# Mutations in a minibinder against a tomato TF-B3 domain-containing protein

The target is a TF-B3 domain-containing protein from Solanum lycopersicum.

Target sequence: GRRKAITCKVRNVHDKYGADIFRSGRATQPKNPYFVAKMRAKMRNQLYVPIDVVRDYKLELPPTMIIRDSVGREFETKVNKWSNGTTWLVGGWRNLCRWNLVEKDDRCICEFVRGKCGRVLYLQIQVLYEGSNSHRNNK

Starting binder sequence: NEVELFEKFFNGEILSEEIFERAYKAFKKVFPEYKDISLDDFLSDVGGDEELVEKFLEALRNQ

Folding the sequences together gives this model.
Amino acid sequence: GRRKAITCKVRNVHDKYGADIFRSGRATQPKNPYFVAKMRAKMRNQLYVPIDVVRDYKLELPPTMIIRDSVGREFETKVNKWSNGTTWLVGGWRNLCRWNLVEKDDRCICEFVRGKCGRVLYLQIQVLYEGSNSHRNNK
Amino acid sequence: NEVELFEKFFNGEILSEEIFERAYKAFKKVFPEYKDISLDDFLSDVGGDEELVEKFLEALRNQ
């Protein structure tokens, strides 16, 4: 195949780990701004927010915000912005992952739910489990 | 030790802009094919790629 076949991919970070999920119907692509994170072996208490998502959707993130799992559990996090423009959610993430039994290679669809003025109200999380452990596929 | 600080950053044990900036610069020197990598791609792609991070750290250890 020629190089053209490999140059037609989306450059947007929020689509990097999500394209096959939405194409296959494993989840519905959010209409709100979102990104998909792929989970690492080490459980972290911070979550990187892609700069493209913040910039392209002109997100206004409050100094603290709520992350919410699929059954409505809420975890408080702090928004940490570096001088180079990157954004991190610090705190609450480890607890959300533990309650949802998140493991390495699971993916999280992270959807920014906004109010009328464009201010983010909370981050909605949907975990997509890559293993076949029935305990983690609880609905 | 700088390599140890970089390892802690990639493992999520440290969240420091200074350590990140040093790691980002060092990574581009070790792997010139990534000289134009954006901050976003580095944090998303490299930081999430445990094998690439380990190659980076090993290259620094061997210099």
């Amino acid at each position: 195949g020629r190089r053209k076949a490999i140059t037609c991919k989306v450059r947007n970070v929020h689509d990097k780990y999500g394209a096959d999920i939405f194409r296959s119907g494993r989840a519905t692509q959010p209409k709100n701004p979102y990104f998909v994170a792929k989970m690492r072996a080490k459980m972290r208490n911070q979550l990187y927010v892609p700069i493209d998502v913040v910039r392209d959707y002109k997100l206004e993130l409050p100094p603290t915000m709520i992350i919410r799992d699929s059954v409505g559990r809420e975890f408080e996090t702090k928004v940490n912005k570096w001088s180079n423009g990157t954004t991190w959610l610090v705190g609450g993430w480890r607890n959300l992952c533990r309650w949802n039994l998140v493991e390495k290679d699971d993916r999280c669809i992270c959807e920014f739910v906004r109010g009328k003025c464009g201010r983010v109200l909370y981050l909605q999380i949907q975990v997509l489990y890559e293993g076949s452990n029935s305990h983690r596929n609880n609905k | 030790n700088e390599v140890e600080l970089f390892e802690k950053f990639f493992n999520g044990e440290i969240l420091s802009e200074e350590i990140f900036e040093r790691a980002y610069k060092a990574f581009k020197k070790v792997f010139p094919e990534y000289k134009d990598i954006s901050l976003d791609d580095f944090l998303s792609d490299v930081g999430g790629d445990e094998e690439l991070v380990e190659k980076f750290l090993e290259a620094l250890r061997n210099q």

All structures and effects on binding described here are computed predictions, not measurements.

## 1. L15I + E21L + G48Q

With L15I + E21L + G48Q, the design ranks far below the starting binder, which remains the current lead. Binder Leu15 lies against target Gln46, Trp82 and Trp88, whereas Ile15 only grazes Trp82. Leu21 cannot keep the glutamate's hydrogen bond to target Asn84. Gln48 gains a bond to the backbone of target Lys38, but binder Phe9, Gly12 and Leu39 all lose contacts.

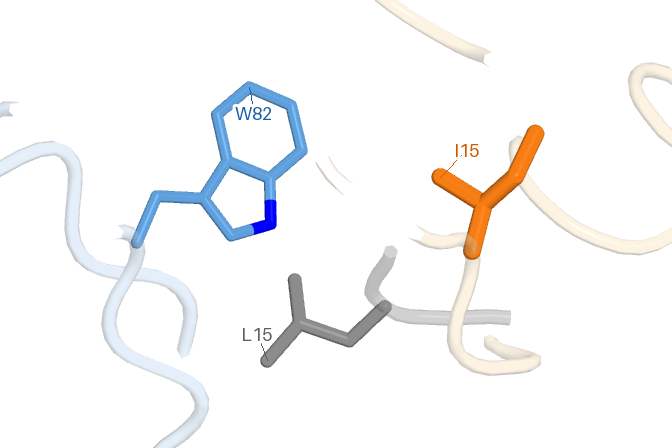
L15I near target Trp82, with the old binder overlaid on the new pose (old side chain gray, new orange, target blue). In every panel, a dashed line is a polar contact in that particular model; only those that persist from model to model count as bonds in the text.

## 2. E17Q + F20Q + G47V

E17Q + F20Q + G47V increases predicted affinity and is carried forward. Binder Gln20 retains the phenylalanine's contact with target Trp82 and adds hydrogen bonds to Thr86 and Trp88, suggesting that an amide suits this partly polar surface. Gln17 still bonds to target Ser83, while Val47 loses the glycine's backbone bond to target Arg40. The individual contributions are not separated.

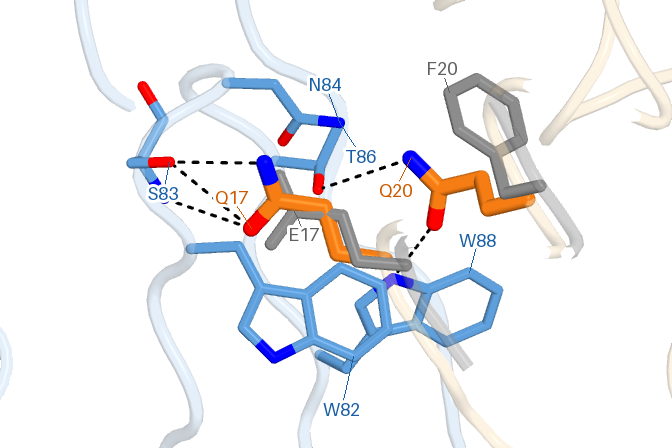
E17Q and F20Q beside target Trp82, Ser83, Asn84, Thr86 and Trp88.

## 3. F10L + S44T

The F10L + S44T design scores above the current lead and replaces it. In the binder's third helix, Thr44 settles against target Tyr48 and Pro50, which serine only brushes, plausibly through its added methyl group. The backbone hydrogen bond from binder position 10 moves from target Arg44 to Arg40, which also gains a bond from binder Asn11. Either mutation could be responsible.

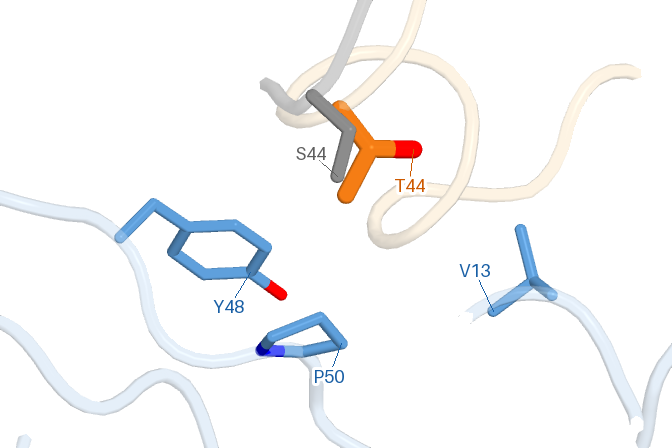
S44T with target Val13, Tyr48 and Pro50.

## 4. L39S

L39S is disfavored by the calculation and is not kept. Binder Leu39, in the third helix, rests against target Thr86, whereas serine makes no lasting contact. The shorter, polar side chain probably leaves that surface uncovered.

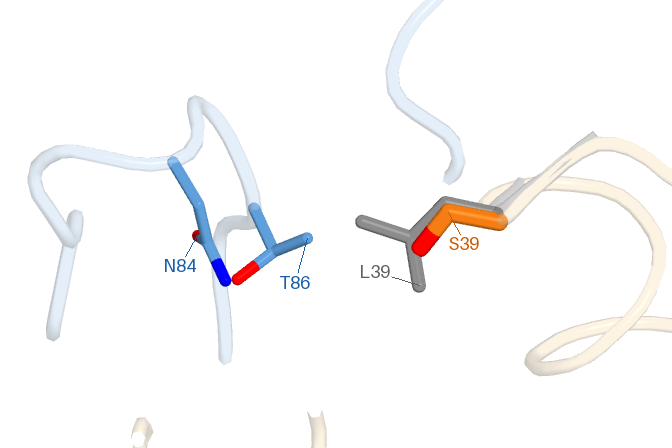
L39S near target Asn84 and Thr86.

## 5. L10R + L43I + D45E

With L10R + L43I + D45E, predicted affinity decreases sharply. Binder Arg10 loses the backbone bond to target Arg40, perhaps through repulsion between like charges. Ile43 keeps target Tyr48 and Trp88 but no longer reaches Thr86. Glu45 preserves the aspartate's charge, yet loses its salt bridge to target Lys16 and hydrogen bond to Tyr17. Any of these losses may contribute.

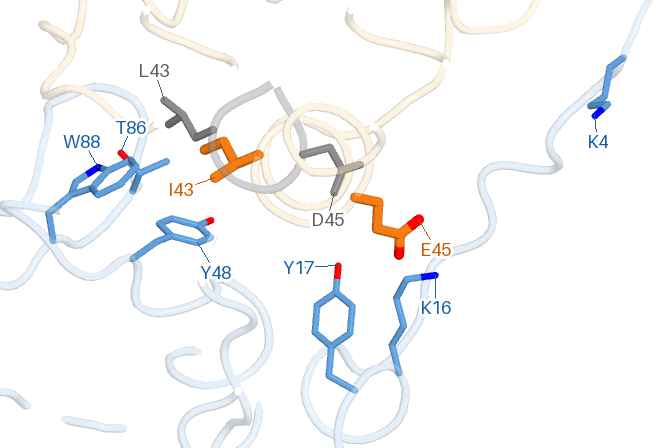
L43I and D45E with target Lys16, Tyr17, Tyr48, Thr86 and Trp88.

## 6. F9L + D40L

F9L + D40L ranks far lower, and the binder cannot be placed reliably on the target. In the current lead, binder Phe9 meets target Trp88, while binder Asp40 hydrogen-bonds to target Tyr48 and the Ile51 backbone. A leucine side chain cannot form those bonds, which is one possible explanation; the missing aromatic ring is another.

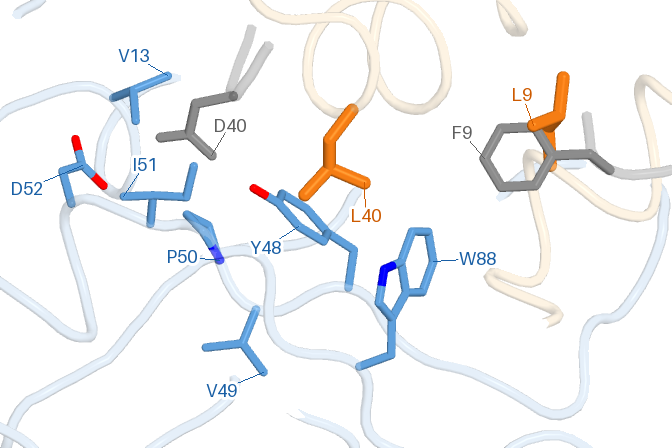
F9L and D40L overlaid on the earlier pose, near target Tyr48, Pro50, Ile51, Asp52 and Trp88.

## 7. L15F + D40G + D45S

L15F + D40G + D45S is strongly disfavored by the calculation. The larger Phe15 extends the binder loop's contacts to target Gln46 and Val90. However, Gly40 gives up the hydrogen bonds to target Tyr48 and Ile51, and Ser45 gives up the salt bridge to target Lys16. These polar losses may outweigh the added packing, although Phe15 is not tested alone.

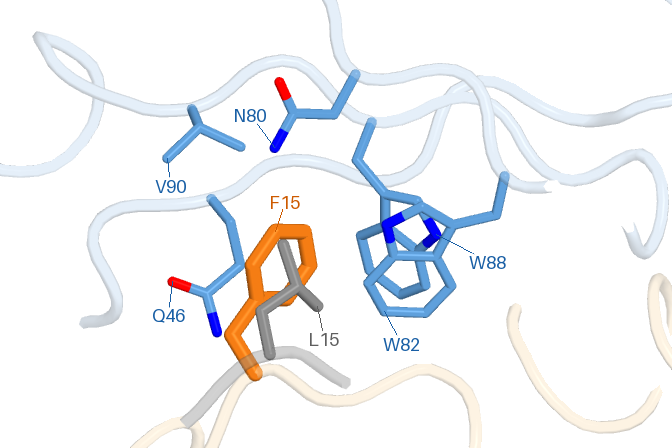
L15F among target Gln46, Trp82, Trp88 and Val90.

## 8. S16E + Q20R

The S16E + Q20R design scores far below the current lead, and its placement is too uncertain to assign contacts. Before mutation, binder Gln20 lies against target Trp82, which binder Ser16 only skims. A long, charged arginine may fit poorly there, but an effect of Glu16 cannot be excluded.

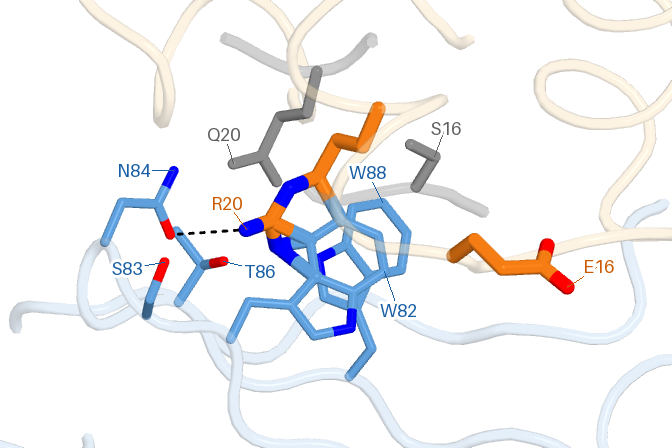
S16E and Q20R with target Trp82, Asn84, Thr86 and Trp88.

## 9. F9M + E13D

F9M + E13D greatly decreases predicted affinity. In the binder's first helix, Met9 loses the phenylalanine's contact with target Trp88. Loop position 13 has no persistent target contact with either side chain, so loss of aromatic packing is the more obvious, though unproven, cause.

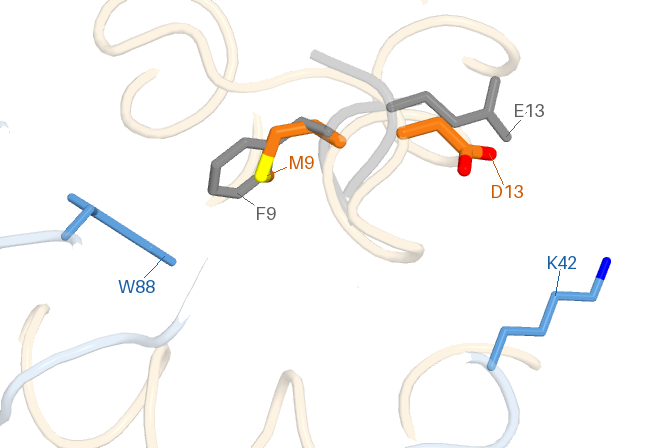
F9M and E13D with target Lys42 and Trp88.

## 10. F6I

F6I ranks higher and becomes the current lead. Neither side chain at this position in the binder's first helix engages the target steadily. Elsewhere, binder Gln20 gains packing against target Thr86 and binder Glu50 gains a salt bridge to target Arg40, while binder Asp45 loses its bond to target Tyr17. The benefit appears indirect, perhaps arising from altered packing within the binder.

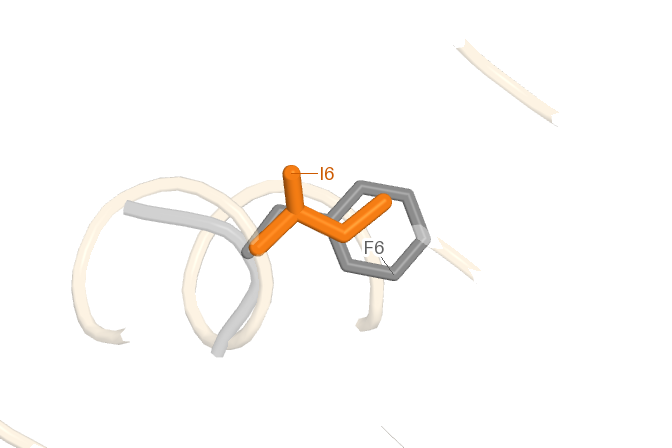
F6I, with no target residue close enough to be drawn.

## 11. E21R + I37V

With E21R + I37V, predicted affinity decreases. Binder Glu21, in the second helix, hydrogen-bonds to target Asn84, and arginine does not replace that interaction. Loop position 37 stays clear of the target in both designs. As in design 1, the missing bond may matter, but it is not the only change.

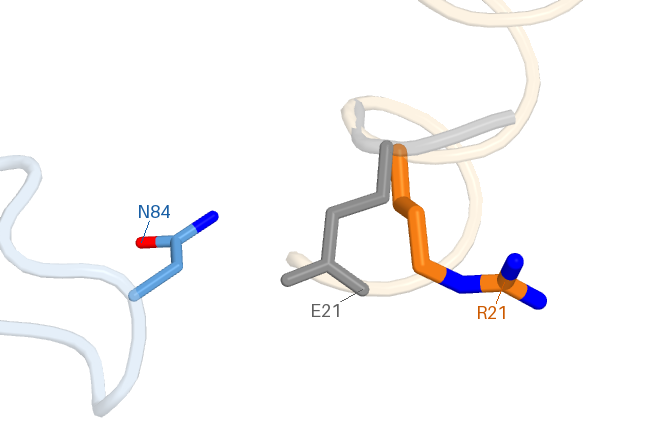
E21R near target Asn84.

## 12. L15I

On its own, L15I scores below the current lead. Binder Ile15 keeps the leucine's contacts with target Trp82 and Trp88 and also reaches Val90, so the contacts do not explain the decline. Branching closer to the backbone may suit this loop less well.

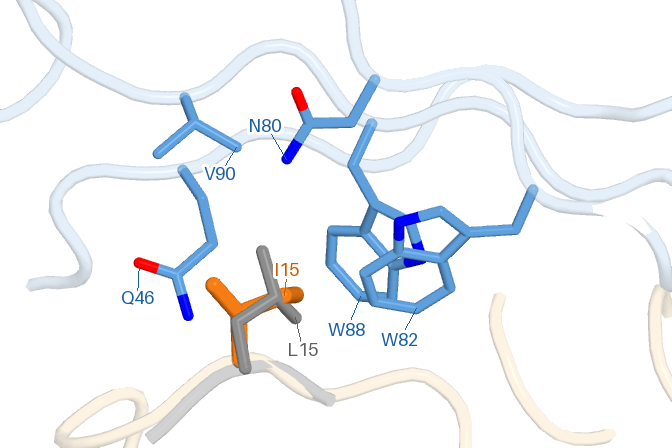
L15I among target Gln46, Trp82, Trp88 and Val90.

## 13. Q20E + E50D

Q20E + E50D leaves predicted affinity about the same and is not adopted. Binder Glu20 keeps the glutamine's contacts and adds a hydrogen bond to target Asn84. Asp50 preserves the salt bridge to target Arg40 and forms another to Lys104. The cost of removing water from charged groups may offset these additions.

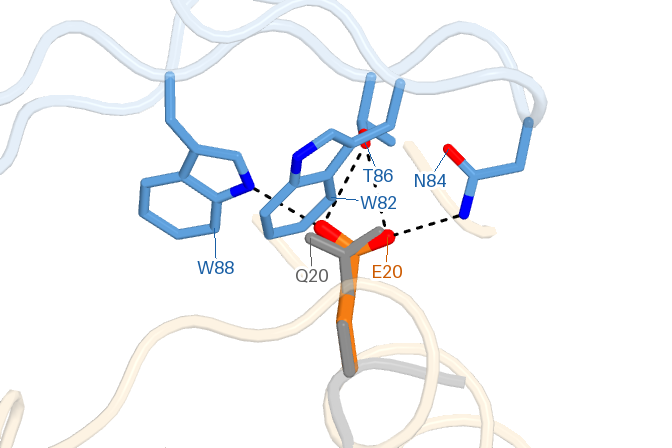
Q20E with target Trp82, Asn84, Thr86 and Trp88.

## 14. E50Y

E50Y ranks far lower. In the binder's fourth helix, Glu50 forms a salt bridge with target Arg40, bonds to the Ala41 backbone and lies against Lys104. Tyrosine retains only a glancing contact with Arg40. Together with the tolerance for aspartate, this suggests that the basic patch calls for a negative charge.

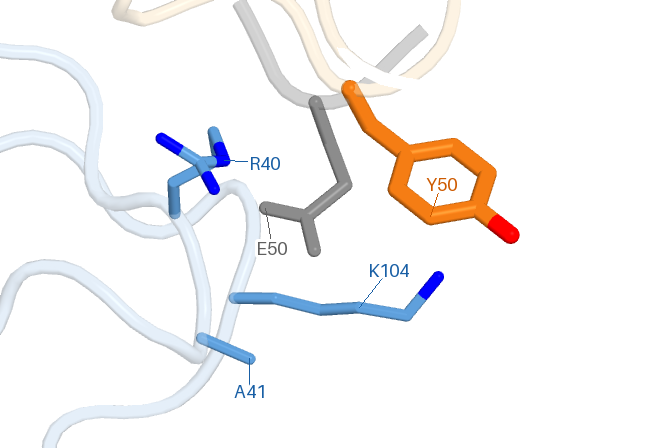
E50Y beside target Arg40, Ala41 and Lys104.

## 15. L10Y + V47I

For L10Y + V47I, predicted affinity decreases steeply. In the current lead, binder Val47 makes a backbone bond to target Arg40 and touches Met43; Ile47 does neither. Tyr10 adds packing and a hydrogen bond to Arg40, but that arginine loses its salt bridge with binder Glu50 and its contact with binder Val53. The larger side chains may disturb the arrangement around it.

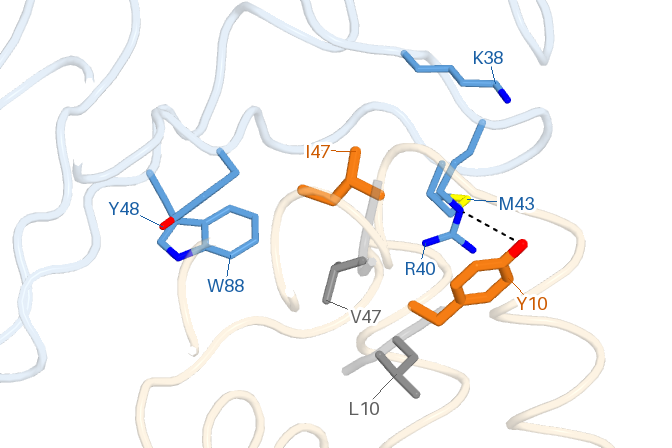
L10Y and V47I with target Arg40, Met43, Tyr48 and Trp88.

## 16. T44K + E50D

T44K + E50D scores about level with the current lead, which is retained. Binder Thr44 now sits only loosely against target Tyr48 and Pro50, whereas Lys44 contacts both and forms a salt bridge with target Asp52. Asp50 keeps the bridge to target Arg40 but approaches target Asp105, where repulsion could cancel a gain.

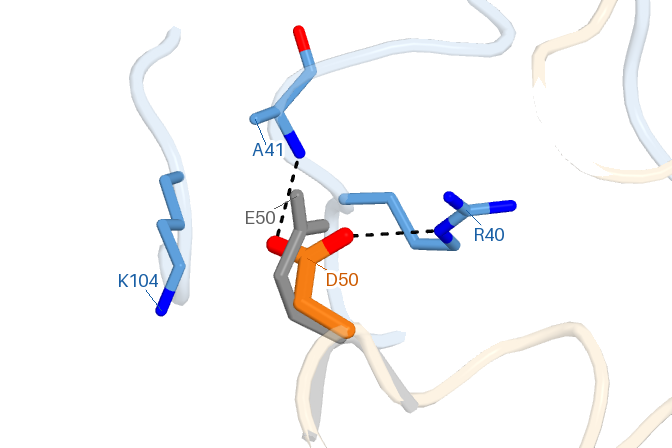
E50D beside target Arg40, Ala41 and Lys104.

## 17. S16D + Q20E + E50D

S16D + Q20E + E50D ranks about the same, leaving the current lead in place. Like serine, binder Asp16 only skims target Trp82. Glu20 again adds a bond to target Asn84, and Asp50 holds target Arg40 and Ala41, consistent with acidic side chains being tolerated at these positions.

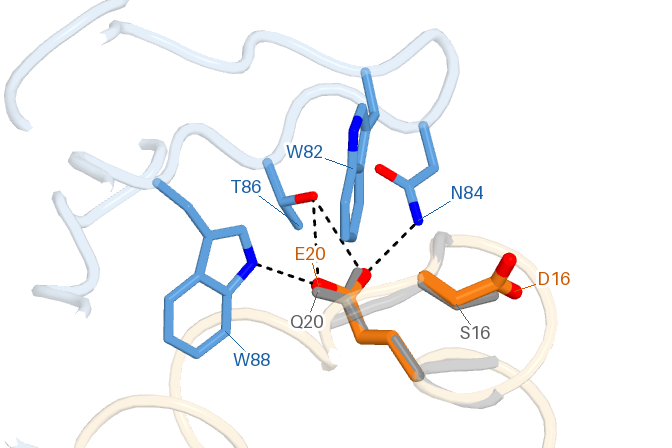
S16D and Q20E with target Trp82, Asn84, Thr86 and Trp88.

## 18. N11R

N11R is disfavored by the calculation. Binder Asn11, at the end of the first helix, rests against target Lys42, whereas Arg11 merely brushes target Arg44. A positive charge is probably unwelcome beside this basic loop, and new polar contacts elsewhere, to target Lys16 and Tyr17, appear not to compensate.

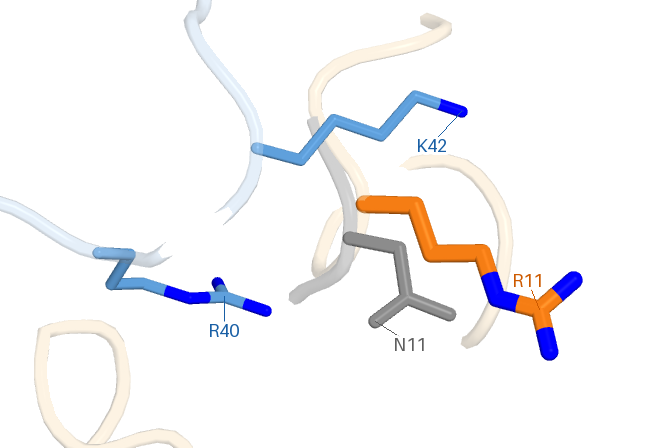
N11R near target Arg40 and Lys42.

## 19. L10I + D36N

L10I + D36N scores far below the current lead. Binder Ile10 keeps the backbone bond to target Arg40, and loop position 36 has no stable target contact before or after mutation. The contacts leave this large decrease unexplained.

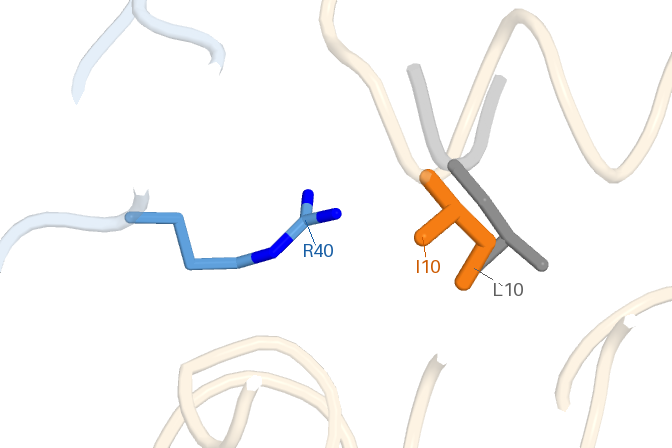
L10I near target Arg40.

## Final design and target preferences

Design 10 is the best overall and ranks far above the starting binder. It carries F6I + F10L + E17Q + F20Q + S44T + G47V, and its interface is predicted with confidence.

Final binder sequence: NEVELIEKFLNGEILSQEIQERAYKAFKKVFPEYKDISLDDFLTDVVGDEELVEKFLEALRNQ

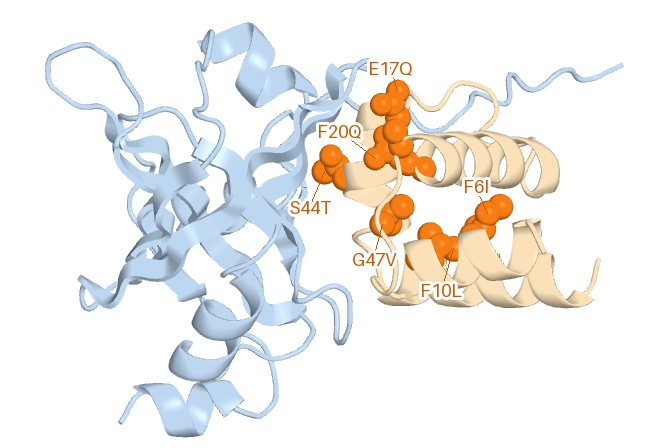
The final complex, with the target pale blue, the binder pale orange and the mutated side chains as orange spheres.

The predictions favor hydrophobic cover over target Tyr48, Trp82, Thr86 and Trp88, supplied by binder Phe9, Leu15, Leu39 and Leu43. Shape appears to matter, since even isoleucine at position 15 ranks lower. Beside this patch, they favor hydrogen-bonding side chains on the binder: Gln17, Glu21 and glutamine or glutamate at position 20.

Acidic binder residues are favored around this core: Asp40 at target Tyr48 and Ile51, Asp45 at target Lys16, and glutamate or aspartate at position 50 against target Arg40. Of these, only position 50 is tested alone. The favored binder also has Leu10 and Val47 making backbone bonds to target Arg40, and Ile6 away from the interface, while position 44 accepts threonine or lysine.

The predictions argue against arginine at binder position 11, serine at 39 and tyrosine at 50. Combined mutations also caution against arginine at 10, 20 or 21, removing the aspartates at 40 and 45, and adding bulk around target Arg40. Extra contacts alone do not reliably increase predicted affinity.